A nanobody against an acyl-CoA thioesterase from Variovorax

The starting design was a nanobody of 119 residues, modelled against the strands and adjoining loops of an acyl-CoA thioesterase from Variovorax sp. All structures and binding effects described here, however plausible, were computed and never measured. Numbering runs sequentially along each chain, without an antibody scheme.

Target sequence: MELVPKVIPMPKDCNVNGDIFGGWVMAHCDMAASVIPVRHARGRMATVAVNEFVFKQPVRLGDILSFYSKLLRIGRTSITVSVEVFAERAIAQGAYIKVTEATFTYVAIDDHGRPRPIPRD

Starting nanobody: QVQLAETGGGLVQPGGARTLSCAASESNIKNFDLGWYRQAPGKPRELVAEILINGYAIYGDSLKGRFTISRDNAANTVNLQMNNLAPEDTALYYCNALLADYSGSTDYWGQGTQVTVSS

Predicted starting complex, target first:
Amino acid sequence: MELVPKVIPMPKDCNVNGDIFGGWVMAHCDMAASVIPVRHARGRMATVAVNEFVFKQPVRLGDILSFYSKLLRIGRTSITVSVEVFAERAIAQGAYIKVTEATFTYVAIDDHGRPRPIPRD
Amino acid sequence: QVQLAETGGGLVQPGGARTLSCAASESNIKNFDLGWYRQAPGKPRELVAEILINGYAIYGDSLKGRFTISRDNAANTVNLQMNNLAPEDTALYYCNALLADYSGSTDYWGQGTQVTVSS
Repeated sequence: MELVPKVIPMPKDCNVNGDIFGGWVMAHCDMAASVIPVRHARGRMATVAVNEFVFKQPVRLGDILSFYSKLLRIGRTSITVSVEVFAERAIAQGAYIKVTEATFTYVAIDDHGRPRPIPRD
Repeated sequence: QVQLAETGGGLVQPGGARTLSCAASESNIKNFDLGWYRQAPGKPRELVAEILINGYAIYGDSLKGRFTISRDNAANTVNLQMNNLAPEDTALYYCNALLADYSGSTDYWGQGTQVTVSS
């Protein structure tokens, strides 16, 4: 797996209990998941599916998040990757805790938004 | 090896509907992207529809929402529902299965089934 970004959530991203909104985590997973597909699509692409998105642990204010991604498959027009997210807790010294995992599928598109073949060379 | 057999072709009147079916043999299709392509005389083969392993469907530009692809992994089939057929839909329709991973891919093609939309 490849480390793609490391992100620190901010107070504006929290609910009333100090937990980070799940939607914030999902948006950053999408951004992180796009890093590997961009290299293969060599142009525009769109997120078309998210599968098996699992919140394993809450993300809290004070966490430092590390996003890891792995290429799973390259189809004719599609690229599928996995994402795993680890939190370094402010209190939990020296330990990373997996908080989220998901699978993302992207489709290569042309300037008109139409699916296009992924280059093979 | 995957063998693909298309059925459901034939003669159709304009405005009519038809369902094409493709049966796969000797393999489990759950790990394949599946698709339908067509080729009219004197024209290149074009994408009609593709359905990914996760069920996401991709359609060719010229279909205007008239066609629907679906897959049944338990029956080892992929189907194409075609509605409001017009003469420009006349073509040889091919089933395709793509086995892919992070390092490469392999295509399998059917023999094709003719759909003819007559005036």

The binder's CDR3 ran along a target strand, with D101 and Y102 making backbone hydrogen bonds to target I74 and L72. Binder L98 rested on the following loop at target G75 and R76, while CDR2 covered target V48, S78, V107 and P115. Salt bridges joined binder D33, D61 and D107 to target R73, R114 and R76, respectively. This design was the first reference, the best so far against which each round was judged.

With the first mutation, Y to W at position 56 in CDR2, predicted binding got worse. Both rings packed against target V48, so the larger one found no new partner, and binder D61 lost its salt bridge to target R114.

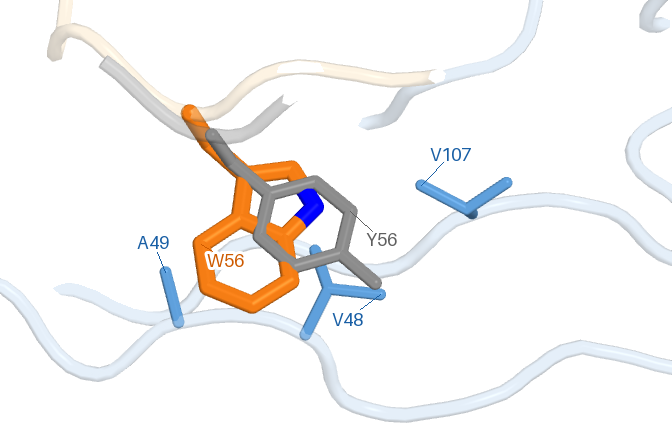
Y to W at position 56 beside target V48, A49 and V107, with the old side chain gray, the new one orange and target residues blue. These views use one predicted model apiece and draw its polar contacts as dashes; a bond that most other predictions lack is treated as absent in the text.

Introduced together, I to T at position 58, L to S at 98, D to G at 101 and Y to F at 102 produced a large loss in predicted binding. No reliable pose emerged. Binder I58 had covered target V107 and P115, and L98 the target loop, so small polar replacements may have removed useful packing, though no single mutation could be blamed.

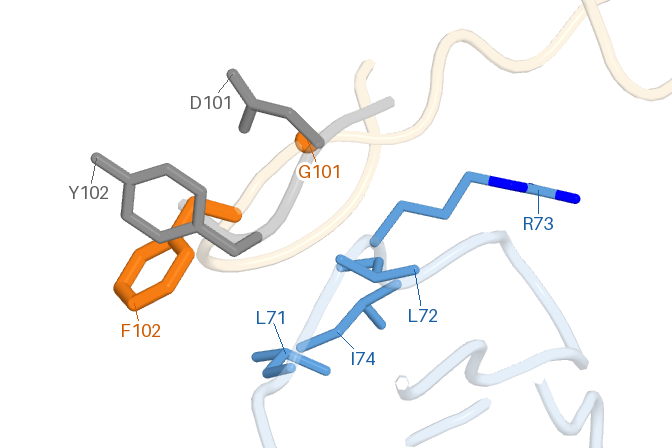
Y to F at position 102 and D to G at 101, near target L71, L72, R73 and I74.

The combination of Y to F at position 56, I to R at 58, L to M at 98 and D to G at 101 seemed to hurt modelled binding badly. Its placement was also uncertain. Arginine brought charge to a nonpolar contact and glycine could have loosened the paired CDR3 backbone, but their effects were not separable.

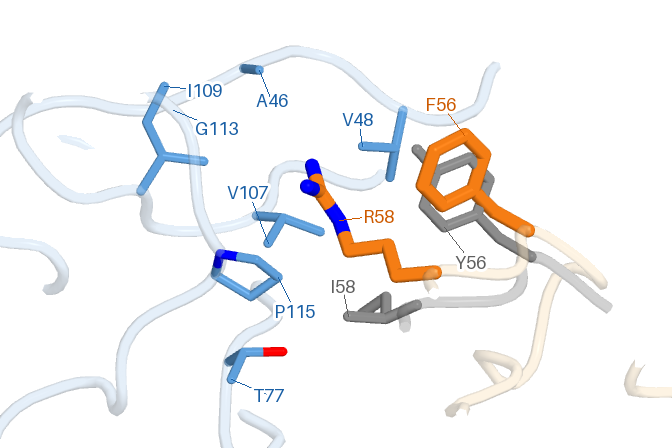
I to R at position 58 and Y to F at 56, near target V48, T77, V107 and P115.

When it came to E to Q at position 50, L to T at 52, Y to F at 56 and D to Q at 107, predicted binding became far worse, with no dependable pose. Binder E50 had hydrogen-bonded to target T77, L52 had packed on target S78, and D107 had paired with target R76. Removing acids near that arginine may have contributed.

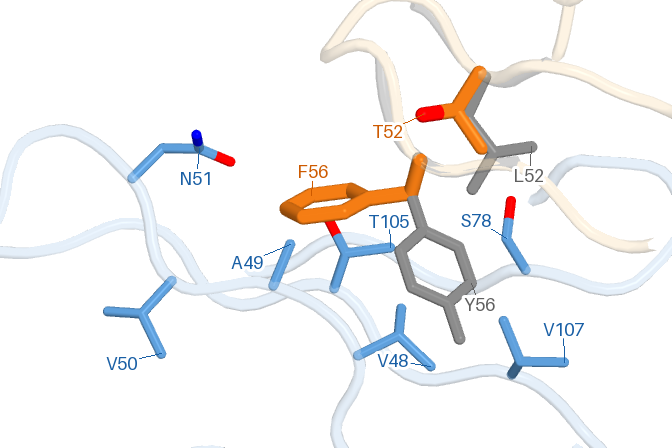
Y to F at position 56 and L to T at 52, overlaid on the reference pose near target V48, S78 and V107.

Placed in the reference, Y to S at position 56 produced a gain in predicted binding and was carried forward. Serine only grazed target V48 and A49, where tyrosine had packed on V48. The ring was evidently dispensable in this setting, although the contacts did not explain the gain.

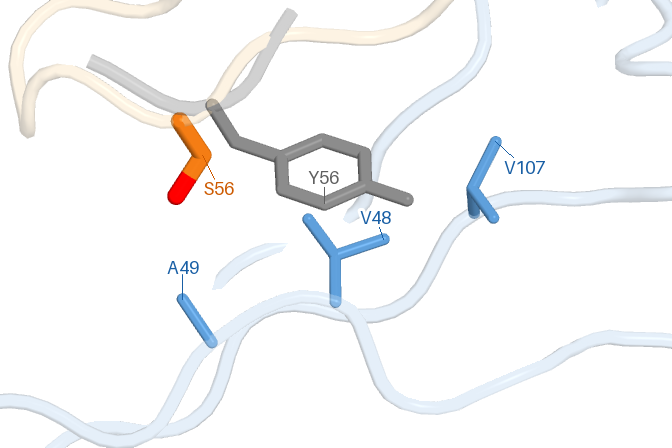
Y to S at position 56, near target V48, A49 and V107.

The mutation L to M at position 98 in CDR3 appeared to harm predicted binding severely. Methionine still lay on target G75 and R76, but the backbone hydrogen bonds from binder A100 to target R73 and from binder Y102 to target L72 disappeared. Branched leucine may have held CDR3 in register better than a flexible chain could.

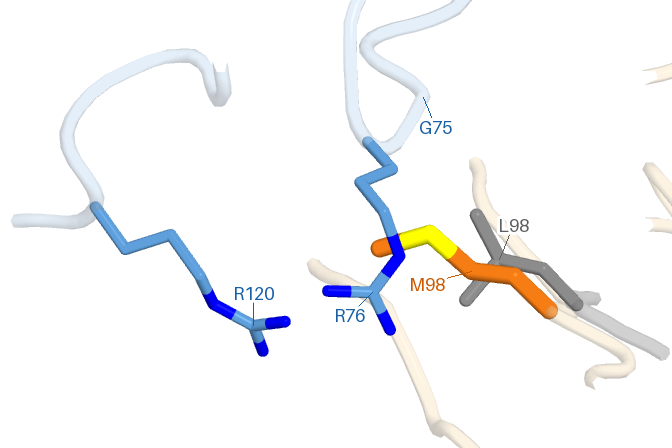
L to M at position 98, near target G75, R76 and R120.

As for L to E at position 98, computed binding got much worse, and the binder could not be placed with confidence. An acid might seem suited to target R76, but leucine had met this loop through packing, and its nonpolar shape was probably what the site required.

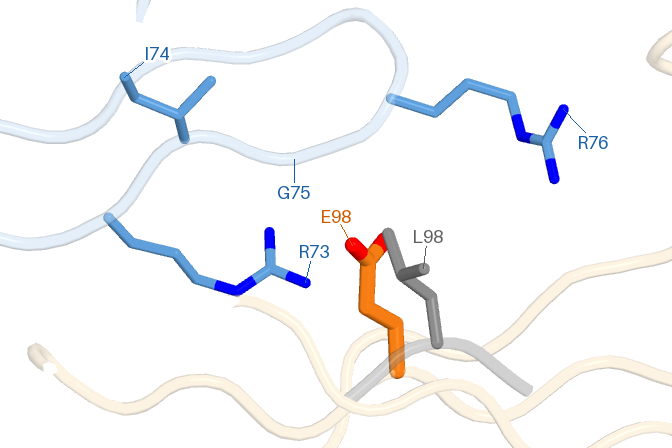
L to E at position 98, near target R73, I74, G75 and R76.

Added to the reference, E to L at position 50, I to M at 58, S to F at 105 and D to K at 107 caused a steep loss in predicted binding. No trustworthy pose remained. The set removed side chains that had hydrogen-bonded to target T77 and R120, and put a positive charge where an acid had paired with target R76, a plausible source of repulsion.

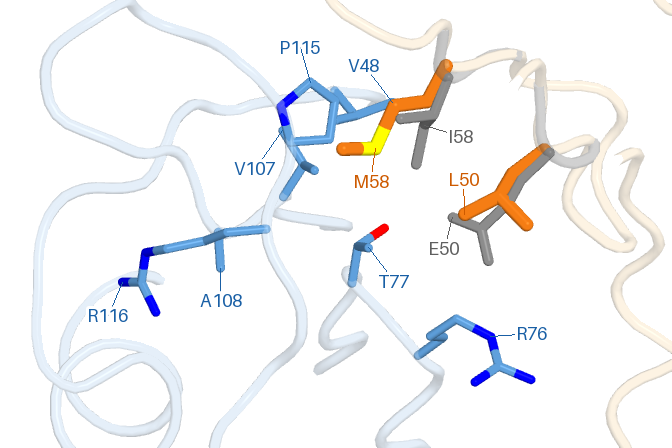
I to M at position 58 and E to L at 50, overlaid on the reference pose near target R76, T77, V107 and P115.

Together, S to G at position 56, Y to F at 59, D to N at 101 and S to R at 105 seemed to damage predicted binding greatly. Binder G56 held no steady contact, and F59 brushed target P115 as tyrosine had. Binder R105 reached the backbone of target G75, I118 and P119, but sat near the like charge of target R120. Meanwhile binder positions 100 to 102 lost their backbone bonds to the target strand, which the new contacts apparently could not offset.

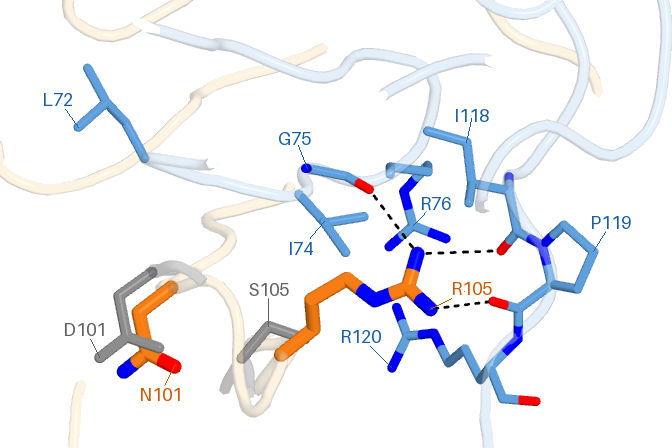
S to R at position 105 and D to N at 101, near target I74, G75, I118, P119 and R120.

In the case of I to T at position 53 in CDR2, modelled binding worsened. Threonine still packed against target R73, but binder D101 and Y102 lost their backbone bonds on either side of it. A smaller, more polar neighbour may have supported the arginine less well.

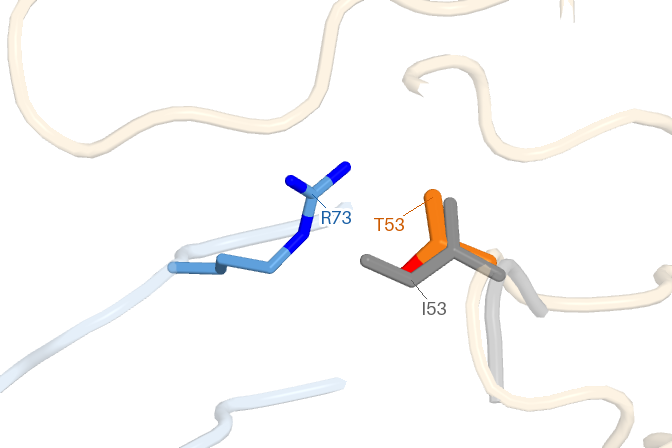
I to T at position 53, beside target R73.

Introduced into the reference, S to W at position 56, I to Y at 58, D to S at 101 and Y to E at 102 produced a gain in predicted binding, and all were kept. Binder W56 now covered target V48, V107 and P115, while Y58 packed on target T77 and P115 and hydrogen-bonded to T77. Binder S101 and E102 preserved the backbone pairing. Binder E50 traded target T77 for a salt bridge with R76, and binder A100 packed on target R73, though binder N54 lost its bond to target N51 and binder Y37 its packing on target R76. Tryptophan at 56 had fared poorly alone, so its value probably depended on its neighbours, but no one mutation could take the credit.

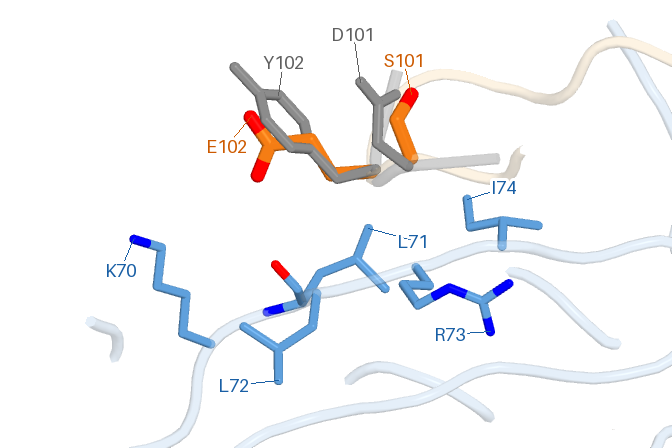
Y to E at position 102 and D to S at 101, near target K70, L71, L72, R73 and I74.

The change of Y to N at position 58 seemed to hurt predicted binding. Asparagine still met target P115 but no longer engaged T77. Binder E50 lost its salt bridge and binder L52 its packing on target S78, suggesting that the tyrosine helped seat the surrounding residues.

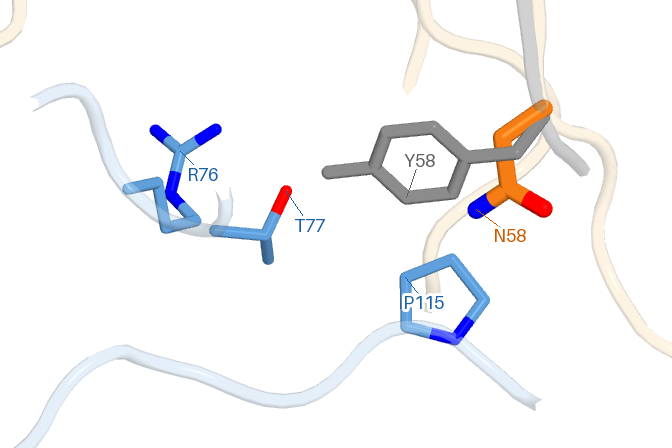
Y to N at position 58, near target R76, T77 and P115.

With Y to K at position 58, A to S at 100, E to Q at 102 and S to P at 105, computed binding fell sharply. Binder K58 kept the hydrogen bond to target T77, S100 stayed on target R73, and P105 packed on target G75 and R120. However, binder Q102 bonded to the backbone of target L71 in place of the pairing with L72. The salt bridges of binder D33 and E50 also vanished, as did the packing of L52, and these losses probably outweighed the new contacts.

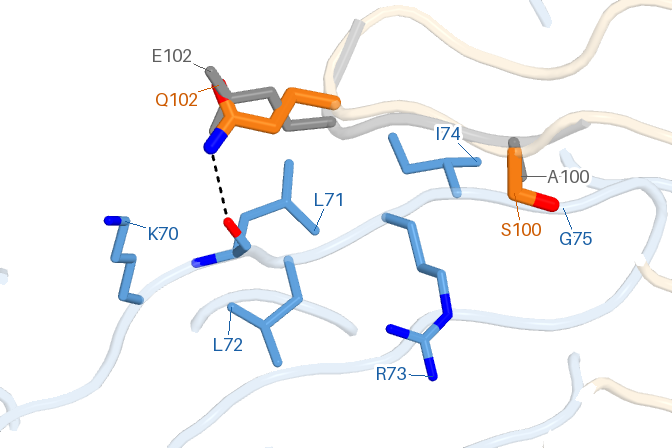
E to Q at position 102 and A to S at 100, near target L71, L72, R73 and I74.

Made in the reference, S to Y at position 101 produced a loss in predicted binding. The backbone bond to target I74 persisted and the ring gained no partner, so the contacts left the decline unexplained.

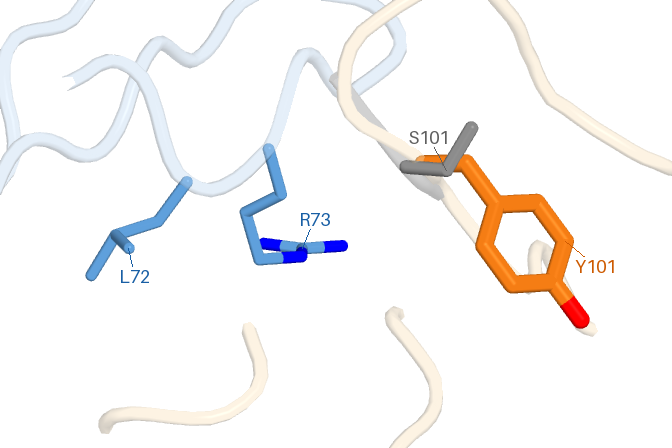
S to Y at position 101, near target L72 and R73.

The mutation I to Y at position 53 appeared to help predicted binding and entered the reference. Both residues packed on target R73. An aromatic face can offer arginine broader cover and a cation–π attraction, which would also fit the poorer result with threonine.

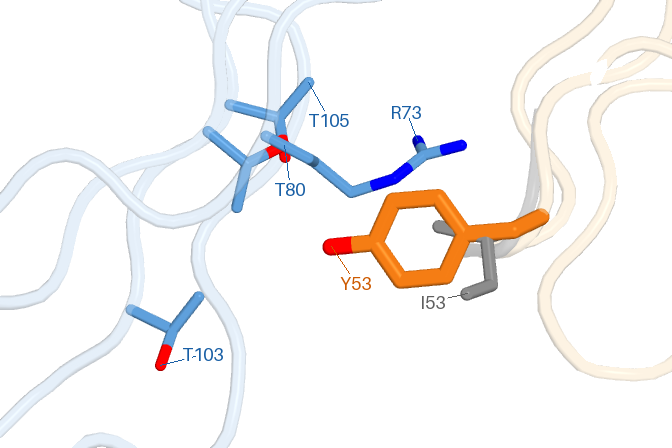
I to Y at position 53, near target R73, T80, T103 and T105.

When it came to D to P at position 33 in CDR1, predicted binding got far worse, and no convincing pose was found. Proline could not replace the aspartate's salt bridge to target R73 and may also have distorted the binder's backbone.

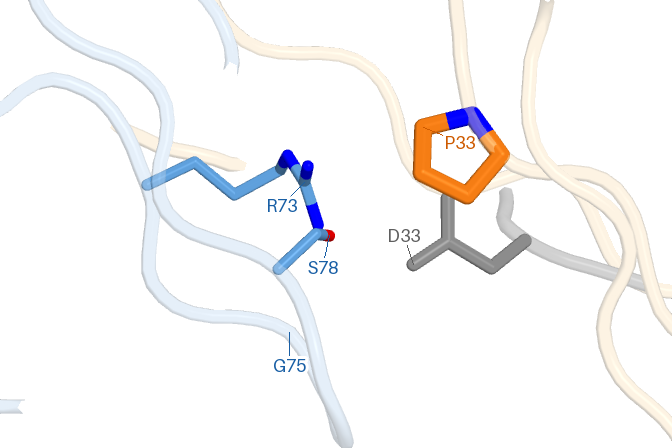
D to P at position 33, near target R73, G75 and S78.

The best design overall carried Y53, W56, Y58, S101 and E102. It was predicted to bind far better than the start, with a confidently modelled interface.

Final nanobody: QVQLAETGGGLVQPGGARTLSCAASESNIKNFDLGWYRQAPGKPRELVAEILYNGWAYYGDSLKGRFTISRDNAANTVNLQMNNLAPEDTALYYCNALLASESGSTDYWGQGTQVTVSS

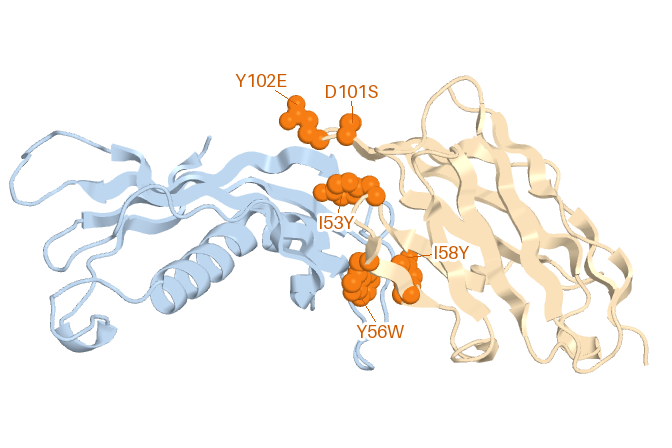
The final complex, with the target pale blue, the binder pale orange and side chains that differ from the start as orange spheres.

The predictions favored a binder built around the target's arginines and the strand from L71 to I74. Target R73 was best served by an acid at binder position 33 and a tyrosine at 53. Target R76 was met by binder E50 and D107, hydrogen bonds from Y37 and N96, and a leucine at 98, while target R114 paired with binder D61. Binder positions 101 and 102 held the strand through their backbones, with serine preferred to tyrosine at 101. Tyrosine at 58 suited target T77 and P115, and in its company tryptophan at 56 covered target V48 and V107. The predictions argued against replacing binder L98 or D33, shrinking position 53 or 58, and disturbing the CDR3 backbone pairing. More tentatively, since such mutations came only in groups, they discouraged adding positive charge near the target's arginines.